A tyrosine on one of the target's helices sits in the middle of this site, ringed by binder side chains. The target is an IPExxxVDY family protein from Flavobacteriaceae, and the binder is a helical miniprotein of 87 residues. All structures and binding effects here are model predictions, not experimental findings.

Target sequence: MLSHKLEFDDIDYYQLVAIHSSMEEYKMAYFLNKHLDLRLKRSHFDLDFNHGEIQALYPLFDFKEPENYRSYYLIKNKFKGSIKKVVSSGSLFIEEDMSSQITYLIPEYKEVDYFLKIEDDTEGEEQSIINKIAFIPQVITTYMVDINQLKSKNNLILD

Starting binder: MEEIKKAIREGIKMLKNYKEGENEVIHNVLLKIFSVKFDLEEKGELTEEKKEVFMRLYEIKEAVKKLKEGRVEFLMEELEEVLKEIE

Predicted complex (target, then binder):
């Protein structure tokens, strides 16, 4: 009965799609639902990660297909956090400068705006999925990630 | 305009009757409402009057994201005001 959820078969049995697009997360979810015939909805949790001074919350949408037991997870890769900076100590005119900093869930893929993680036992549909996402006009690039080369794969454990 | 009103009414109903977490219901209501905007854009049916309604809804979205407490109540009250004004 022991869950071995951390490092084993779940990582090896999923497909990961990288999506480069400037669409906001609501619009990305809408177009994926339309083009892939999904019902992505905001998950009850965000992916919560500490990046030193920034506590990042990466939006997560999910959909579980009842017929095929396939699970889809739309994950935003970037978080824009704010760090208070005191520009100069002792100045009467110091206004707190809200310096923004971008953190990444998967830092080795900084150009990627979204990941679509697909947990299933069917591999023959990968190119069809990529083609459908590529038809979305505001998607700049999309490709299948080689998860065996992924250094931050533990950040994609969604249970 | 009826598609916008319908989405807003359904969103208010969801906010009154939610059993999921606050964050979940808020974002799913916003997804439902803005999905109408995206559908109208795709059809070429987003008129200037509809754009003004969605600009106000966008401002409500940004305001609710800044609130620490009372987000469901704020969103519901603001949606009721929008619905009243576009009837």
């Amino acid at each position: 009965m022991l869950s071995h959820k951390l490092e084993f078969d779940d990582i090896d049995y999923y497909q990961l799609v990288a999506i480069h697009s400037s669409m906001e997360e609501y619009k990305m979810a809408y177009f994926l639902n339309k083009h892939l015939d999904l019902r992505l909805k905001r998950s009850h949790f965000d992916l919560d990660f500490n990046h030193g001074e920034i506590q990042a919350l990466y939006p997560l949408f999910d959909f579980k297909e009842p017929e095929n037991y396939r699970s889809y997870y739309l994950i935003k890769n970037k978080f824009k956090g704010s760090i208070k900076k005191v520009v100069s100590s002792g100045s009467l005119f110091i206004e707190e400068d809200m310096s923004s900093q971008i953190t990444y869930l998967i830092p080795e893929y900084k150009e990627v705006d979204y990941f679509l993680k697909i947990e299933d036992d069917t591999e023959g549909e990968e190119q069809s999925i990529i083609n459908k996402i590529a038809f979305i006009p505001q998607v700049i690039t999309t490709y299948m990630v080689d998860i065996n080369q992924l250094k931050s794969k533990n950040n994609l454990i969604l249970d | 305009m009826e598609e916008i009103k319908k989405a807003i009414r359904e969103g208010i109903k969801m906010l009154k009757n939610y059993k999921e977490g606050e964050n979940e219901v808020i974002h799913n209501v916003l997804l439902k409402i803005f999905s109408v905007k995206f559908d109208l854009e795709e059809k070429g049916e987003l008129t200037e009057e509809k754009k003004e309604v969605f600009m106000r809804l966008y401002e409500i979205k940004e305001a609710v994201k800044k609130l620490k407490e009372g987000r469901v109540e704020f969103l519901m009250e603001e949606l009721e005001e929008v619905l009243k004004e576009i009837e």

The tyrosine is target Y26, contacted by binder H27, L30, L31 and F38 from helix 2 and by K61 from helix 3. The early turns of helix 2 meet a target loop around R42, and the later turns lie against target K27, Y30 and F31. Each variant is made from the baseline, meaning the best design so far.

## Variant 1: E42S and K61N

Honestly, the E42S/K61N variant looks like a step backward in predicted binding. In the baseline, binder E42 rests against target F31, while binder K61 forms a salt bridge with target E24 and lies against Y26. The variant has no reliable bound pose. Serine and asparagine may be too short to reach those partners, though their effects cannot be separated. The starting design remains the baseline.

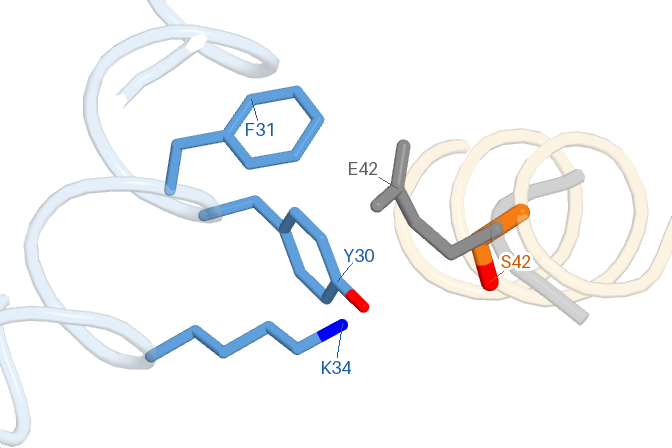
E42S near target Y30, F31 and K34, with the old side chain in gray, the new one in orange and target residues in blue. Only one of the repeated predictions is pictured each time, with dashes for its possible hydrogen bonds; the text follows the consensus of the predictions, so the two can differ.

## Variant 2: H27Y and S35M

Predicted binding after H27Y and S35M is worse than that of the baseline. Binder H27 hydrogen-bonds to target Y26 and R42, and binder S35 sits against target Y30. Both replacements are larger and may crowd this face of helix 2, but the variant's placement is too uncertain to tell. Neither edit is kept.

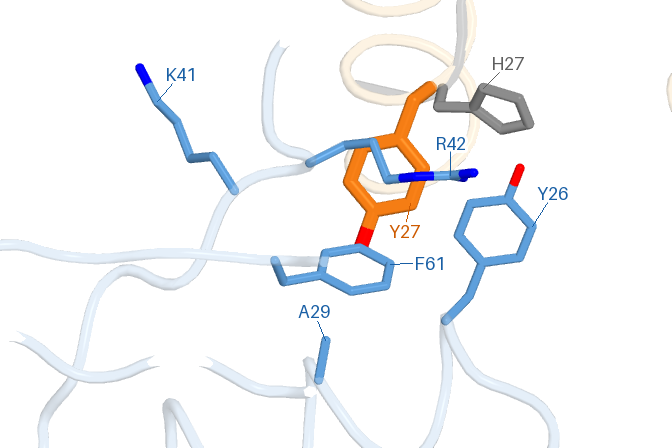
H27Y, overlaid on the earlier design's pose, with target Y26, A29, K41, R42 and F61.

## Variant 3: Y58Q

With Y58Q, the computed affinity for the target rises sharply. Position 58 lies on binder helix 3, and neither tyrosine nor glutamine makes a lasting target contact there, so direct contacts do not explain the gain. An effect on how the binder's helices settle together is one possibility. Y58Q enters the baseline.

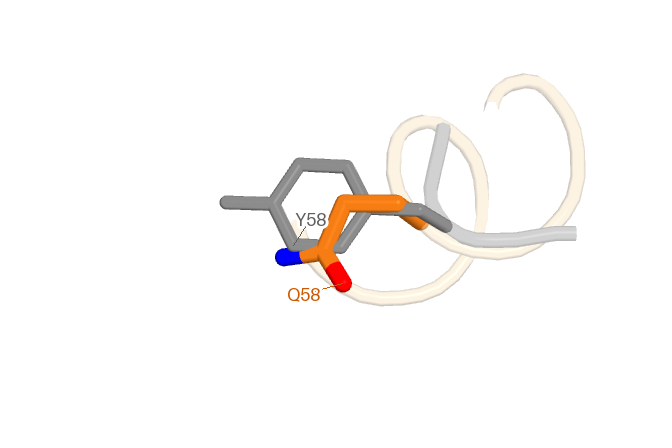
Y58Q, with no target residue close enough to be drawn.

## Variant 4: D39L

In our calculations, D39L is predicted to weaken binding greatly. Binder D39, on helix 2, touches target Y30 and hydrogen-bonds to it, whereas leucine holds no consistent contact. Binder H27 and F38 also lose their contacts with target Y26. Meanwhile, binder E24 gains contacts with target R42 and H44, and binder H27 bonds to target E25. Removing the polar group may let the helix shift away from the central tyrosine. The edit is dropped.

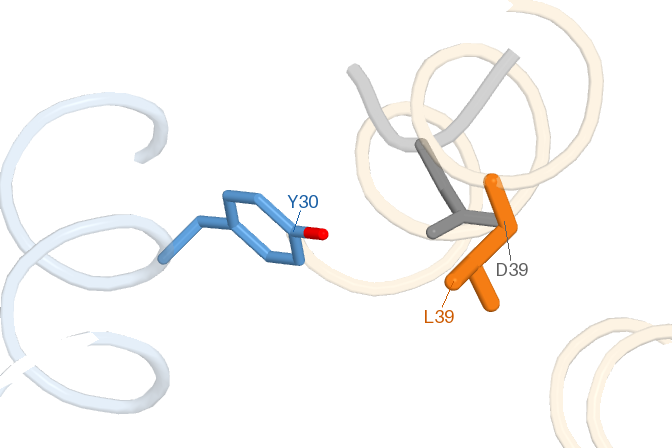
D39L beside target Y30.

## Variant 5: H27W and L30M

The H27W/L30M variant looks like a large step backward in the model. Binder W27 still lies against target Y26 and R42, but the hydrogen bonds that histidine makes to both are gone. Binder M30 touches target Y26, as leucine does. The missing bonds are the likelier cause, since histidine can both donate and accept while tryptophan's ring only donates, but L30M may share the blame. The baseline stands.

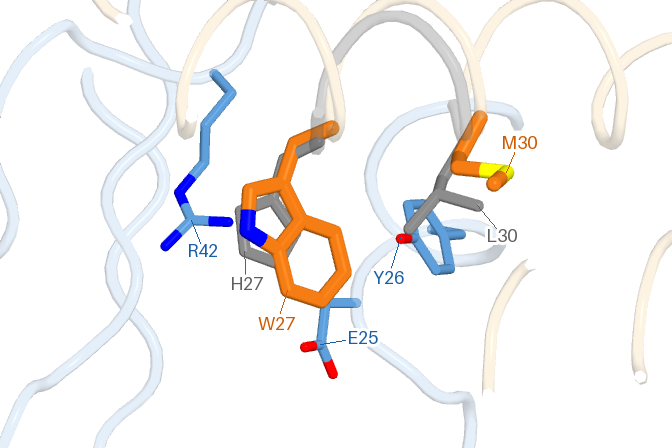
H27W and L30M with target E25, Y26 and R42.

## Variant 6: L31Y

Modelled binding after L31Y is far worse than that of the baseline. Binder L31, midway along helix 2, presses against target Y26, and with tyrosine there the model finds no convincing complex. The larger ring or the cost of burying its hydroxyl could be responsible, and this variant alone cannot distinguish them. Leucine stays.

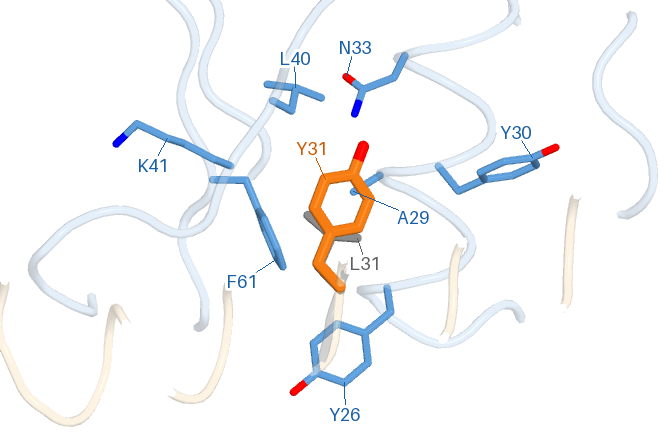
L31Y, superimposed on the earlier design's pose, with target Y26, A29, Y30, N33, L40, K41 and F61.

## Variant 7: N23D and E24H

With N23D and E24H, predicted affinity falls steeply. Early in helix 2, binder N23 only grazes target R42 and D46, while binder E24 pairs with target K41 and rests on S43 and H44. The variant cannot be placed reliably. Histidine removes the charge that attracts target K41, and the new aspartate may repel target D46, so either edit could hurt. Both are discarded.

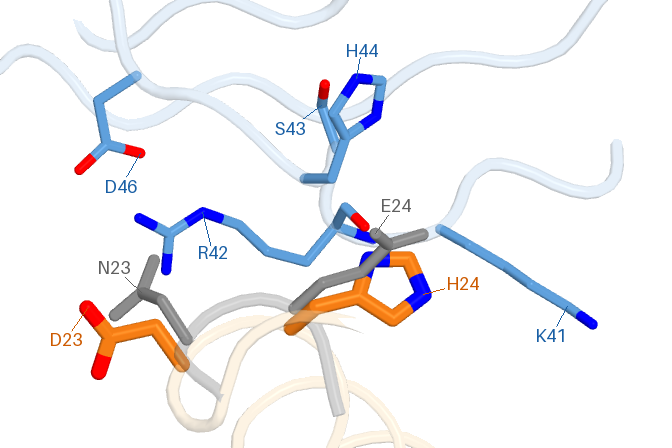
E24H and N23D with target K41, R42, S43, H44 and D46.

## Variant 8: N28G and F38Q

Together, N28G and F38Q are predicted to weaken binding severely. Binder N28 hydrogen-bonds to the backbone of target R42, and binder F38 nestles among target Y26, K27 and Y30. No dependable pose emerges after the edits. Glycine removes the bonding amide and tends to loosen helices, while glutamine gives up a broad nonpolar ring, and either could account for the loss. The baseline is unchanged.

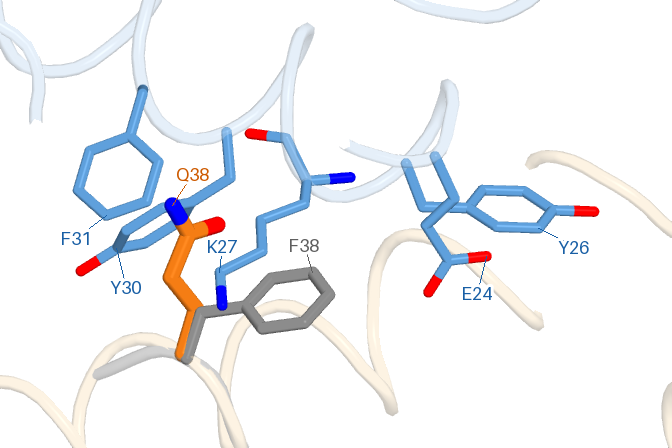
F38Q, laid onto the earlier design's pose, with target E24, Y26, K27, Y30 and F31.

## Variant 9: L30R and K61Q

Honestly, the L30R/K61Q variant looks like a major setback for predicted binding. Binder L30 and K61 both touch target Y26, and the lysine also pairs with target E24. The variant's binding geometry is unresolved. Plausibly, arginine puts a charge where nonpolar packing is preferred, and neutral glutamine cannot replace the salt bridge. Neither edit is carried forward.

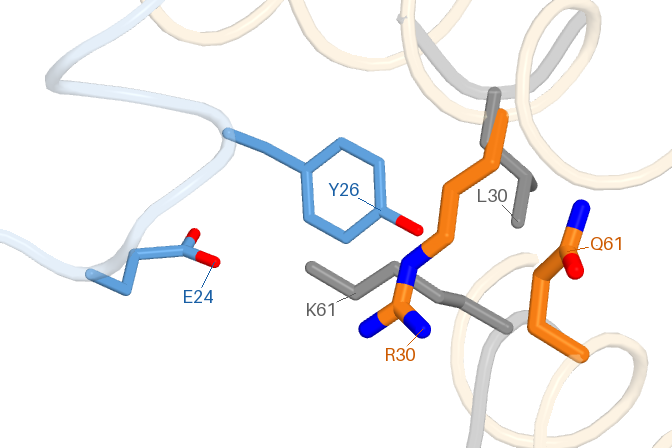
L30R and K61Q with target E24 and Y26.

## Variant 10: E41W

Computed binding after E41W is much worse than that of the baseline. Binder E41, late in helix 2, forms a salt bridge with target K27, and with tryptophan the binder has no well-defined position on the target. This suggests that the charge pair matters, although the added bulk may also interfere. Glutamate stays.

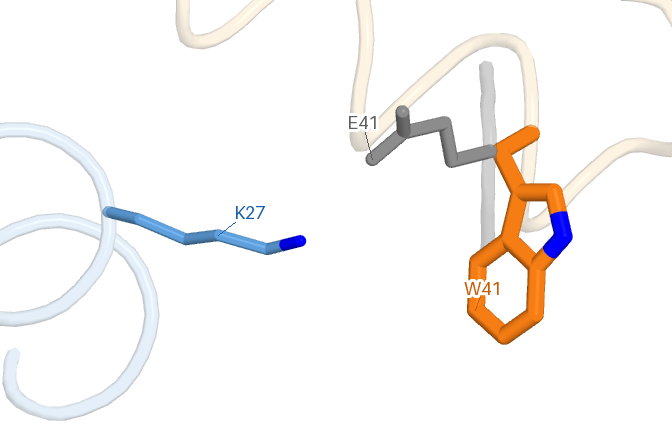
E41W, overlaid on the earlier design's pose, beside target K27.

## Variant 11: E24S and E41Q

With E24S and E41Q, the expected affinity drops a long way. These binder glutamates pair with target K41 and K27, respectively, from opposite ends of helix 2, and without them no trustworthy pose appears. Neither replacement adds much bulk, which points toward lost charge attraction without showing which end matters more. Both edits are set aside.

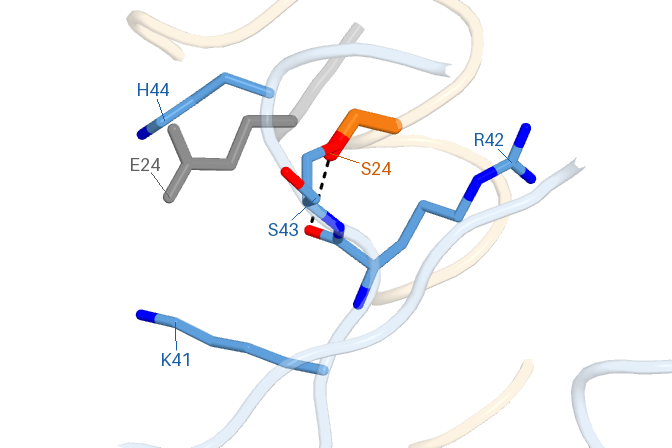
E24S with target K41, R42, S43 and H44.

## Variant 12: D39Y and E42R

In our calculations, D39Y with E42R is predicted to weaken binding substantially. Binder D39 hydrogen-bonds to target Y30, while binder E42 touches target F31 and, in this baseline, forms a salt bridge with K34. The new pose is too uncertain to read. Arginine may repel target K34, and tyrosine may be too large beside target Y30. The baseline holds.

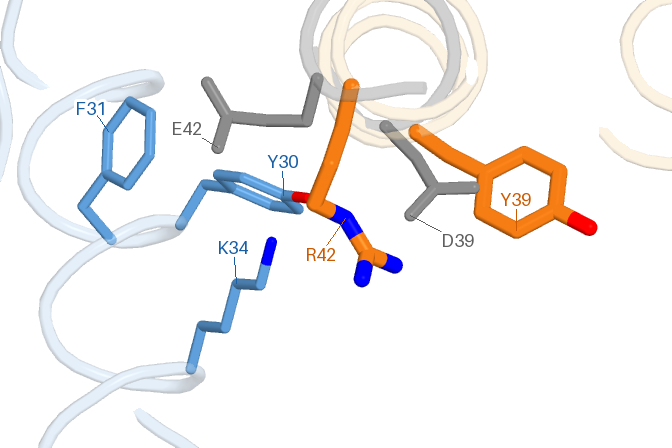
E42R and D39Y, superimposed on the earlier design's pose, with target Y30, F31 and K34.

## Variant 13: E24Q

The E24Q variant looks like a step backward in modelled binding. Binder Q24 keeps the packing against target S43 and H44 and adds a hydrogen bond to the backbone of R42, but loses the salt bridge with target K41. Glutamine has nearly the shape of glutamate, so the charge seems to be worth more than the new bond. The edit is not kept.

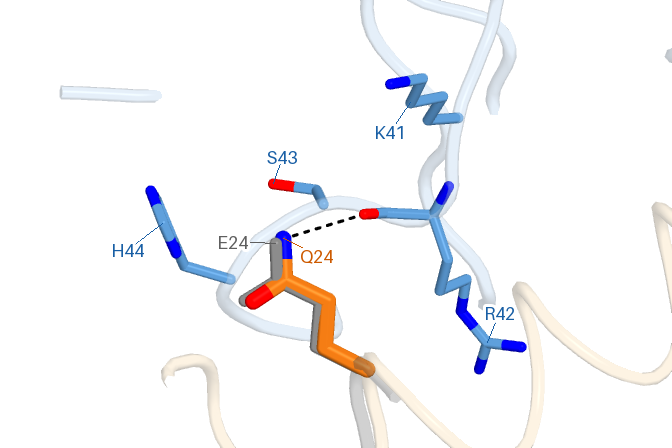
E24Q with target K41, R42, S43 and H44.

## Variant 14: N23H

Predicted binding after N23H is better than that of the baseline. Where asparagine only brushes the target loop, binder H23 lies against target H44 and F45 and hydrogen-bonds to D46. Its flat, polar ring appears to suit a patch that combines aromatic residues with an acid. Binder H27 stops packing against target Y26, a loss that seems to be outweighed. N23H joins Y58Q in the baseline.

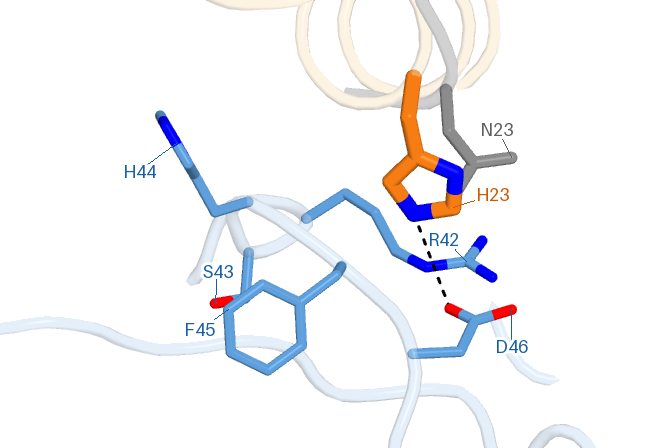
N23H with target R42, S43, H44, F45 and D46.

## Variant 15: L31I

With L31I, computed affinity falls sharply. Binder I31 retains the contact with target Y26 and also reaches F61, while binder D39 no longer packs against target Y30. These modest changes hardly explain so large a loss. Isoleucine branches next to the backbone, which may alter how helix 2 sits on the target. The baseline keeps leucine.

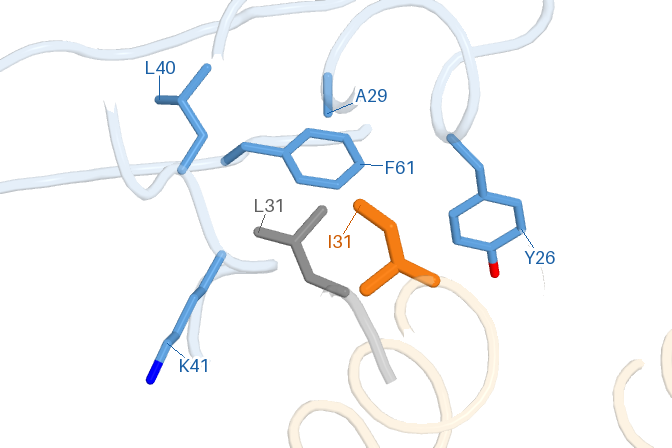
L31I with target Y26, A29, L40, K41 and F61.

## Variant 16: F38V

F38V is predicted to weaken binding by a wide margin. The ring of binder F38 spans target Y26, K27 and Y30, and the valine variant yields no credible bound arrangement. Valine is also nonpolar, so the position probably needs the reach or flat surface of the ring as well. Phenylalanine stays.

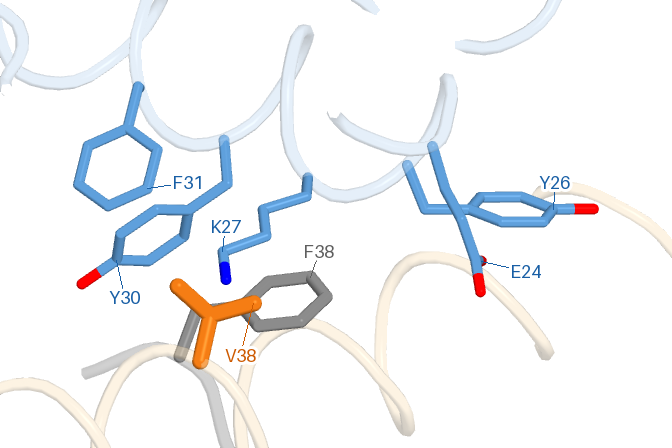
F38V with target E24, Y26, K27, Y30 and F31.

## Variant 17: G11Q and L31F

Honestly, the G11Q/L31F variant looks like an improvement in predicted binding. Binder L31 touches only target Y26, whereas phenylalanine also reaches A29, Y30 and F61. The ring seems to fill a largely nonpolar recess, which would implicate the hydroxyl in the L31Y result. Binder position 11 has no persistent target contact before or after, but replacing glycine could steady helix 1, so neither edit can take sole credit. Both enter the baseline.

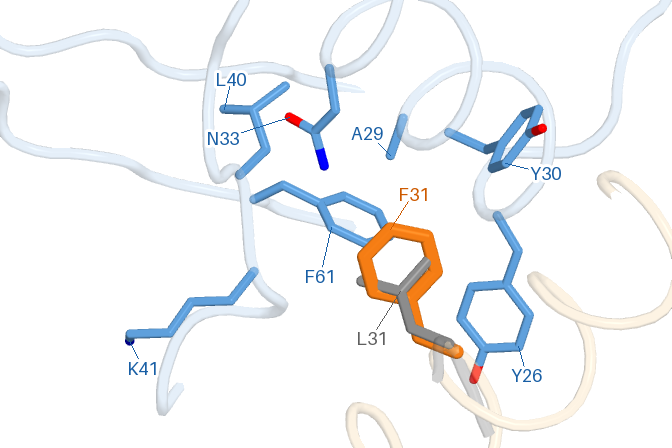
L31F with target Y26, A29, Y30, N33, L40, K41 and F61.

## Variant 18: D39N

Modelled binding after D39N is on par with that of the baseline. Binder N39 loses the hydrogen bond to target Y30 and only skims that residue. Binder E42, however, picks up a hydrogen bond to Y30 and packs against target Y30 and K34. This may compensate, and no such handover appears with D39L. With no clear gain, the baseline keeps aspartate.

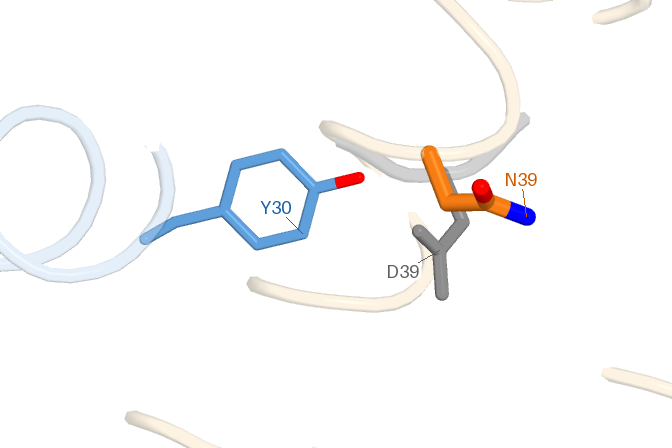
D39N beside target Y30.

## What the predictions favor

The best design is variant 17, which carries G11Q, N23H, L31F and Y58Q. It is predicted to bind far better than the starting design, and its interface is modelled with confidence.

Final binder: MEEIKKAIREQIKMLKNYKEGEHEVIHNVLFKIFSVKFDLEEKGELTEEKKEVFMRLQEIKEAVKKLKEGRVEFLMEELEEVLKEIE

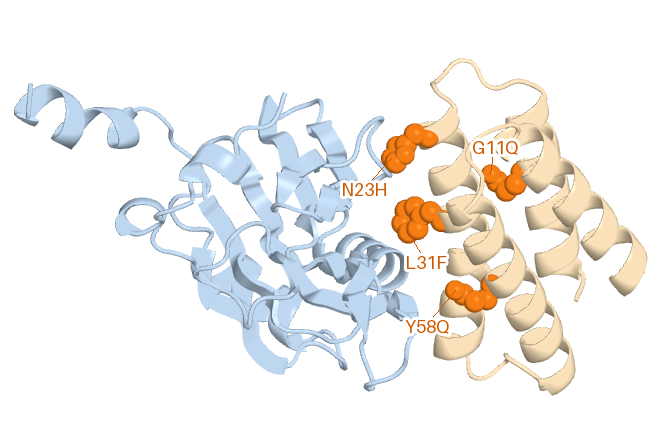
The whole final complex, with the target in pale blue, the binder in pale orange and the side chains that differ from the start as orange spheres.

The predictions favor a helix with a nonpolar center laid across target Y26 and Y30. Binder L30, F31 and F38 supply that surface, with the small S35 alongside. Position 38 appears to need a broad ring. At position 31, phenylalanine is favored in combination with G11Q, while tyrosine and isoleucine are best avoided.

Facing the target loop, the preferred binder side chains are polar and pack closely: H23 against target H44, F45 and D46, and H27 and N28 at target R42. Variants with larger rings at binder position 27 fare worse, though each carries a second edit. Beside target Y30, binder position 39 accepts a small polar residue, aspartate or asparagine, and disfavors leucine.

Around the edge, the predictions favor keeping complementary charges. Binder E24, E41 and E42 pair with target K41, K27 and K34, respectively, and binder K61 pairs with target E24. Every variant that removes or reverses one of these charges is predicted to bind worse, with the cleanest evidence at binder position 24. Away from the interface, glutamine is strongly favored over tyrosine at binder position 58, so residues that make no steady target contact also deserve attention.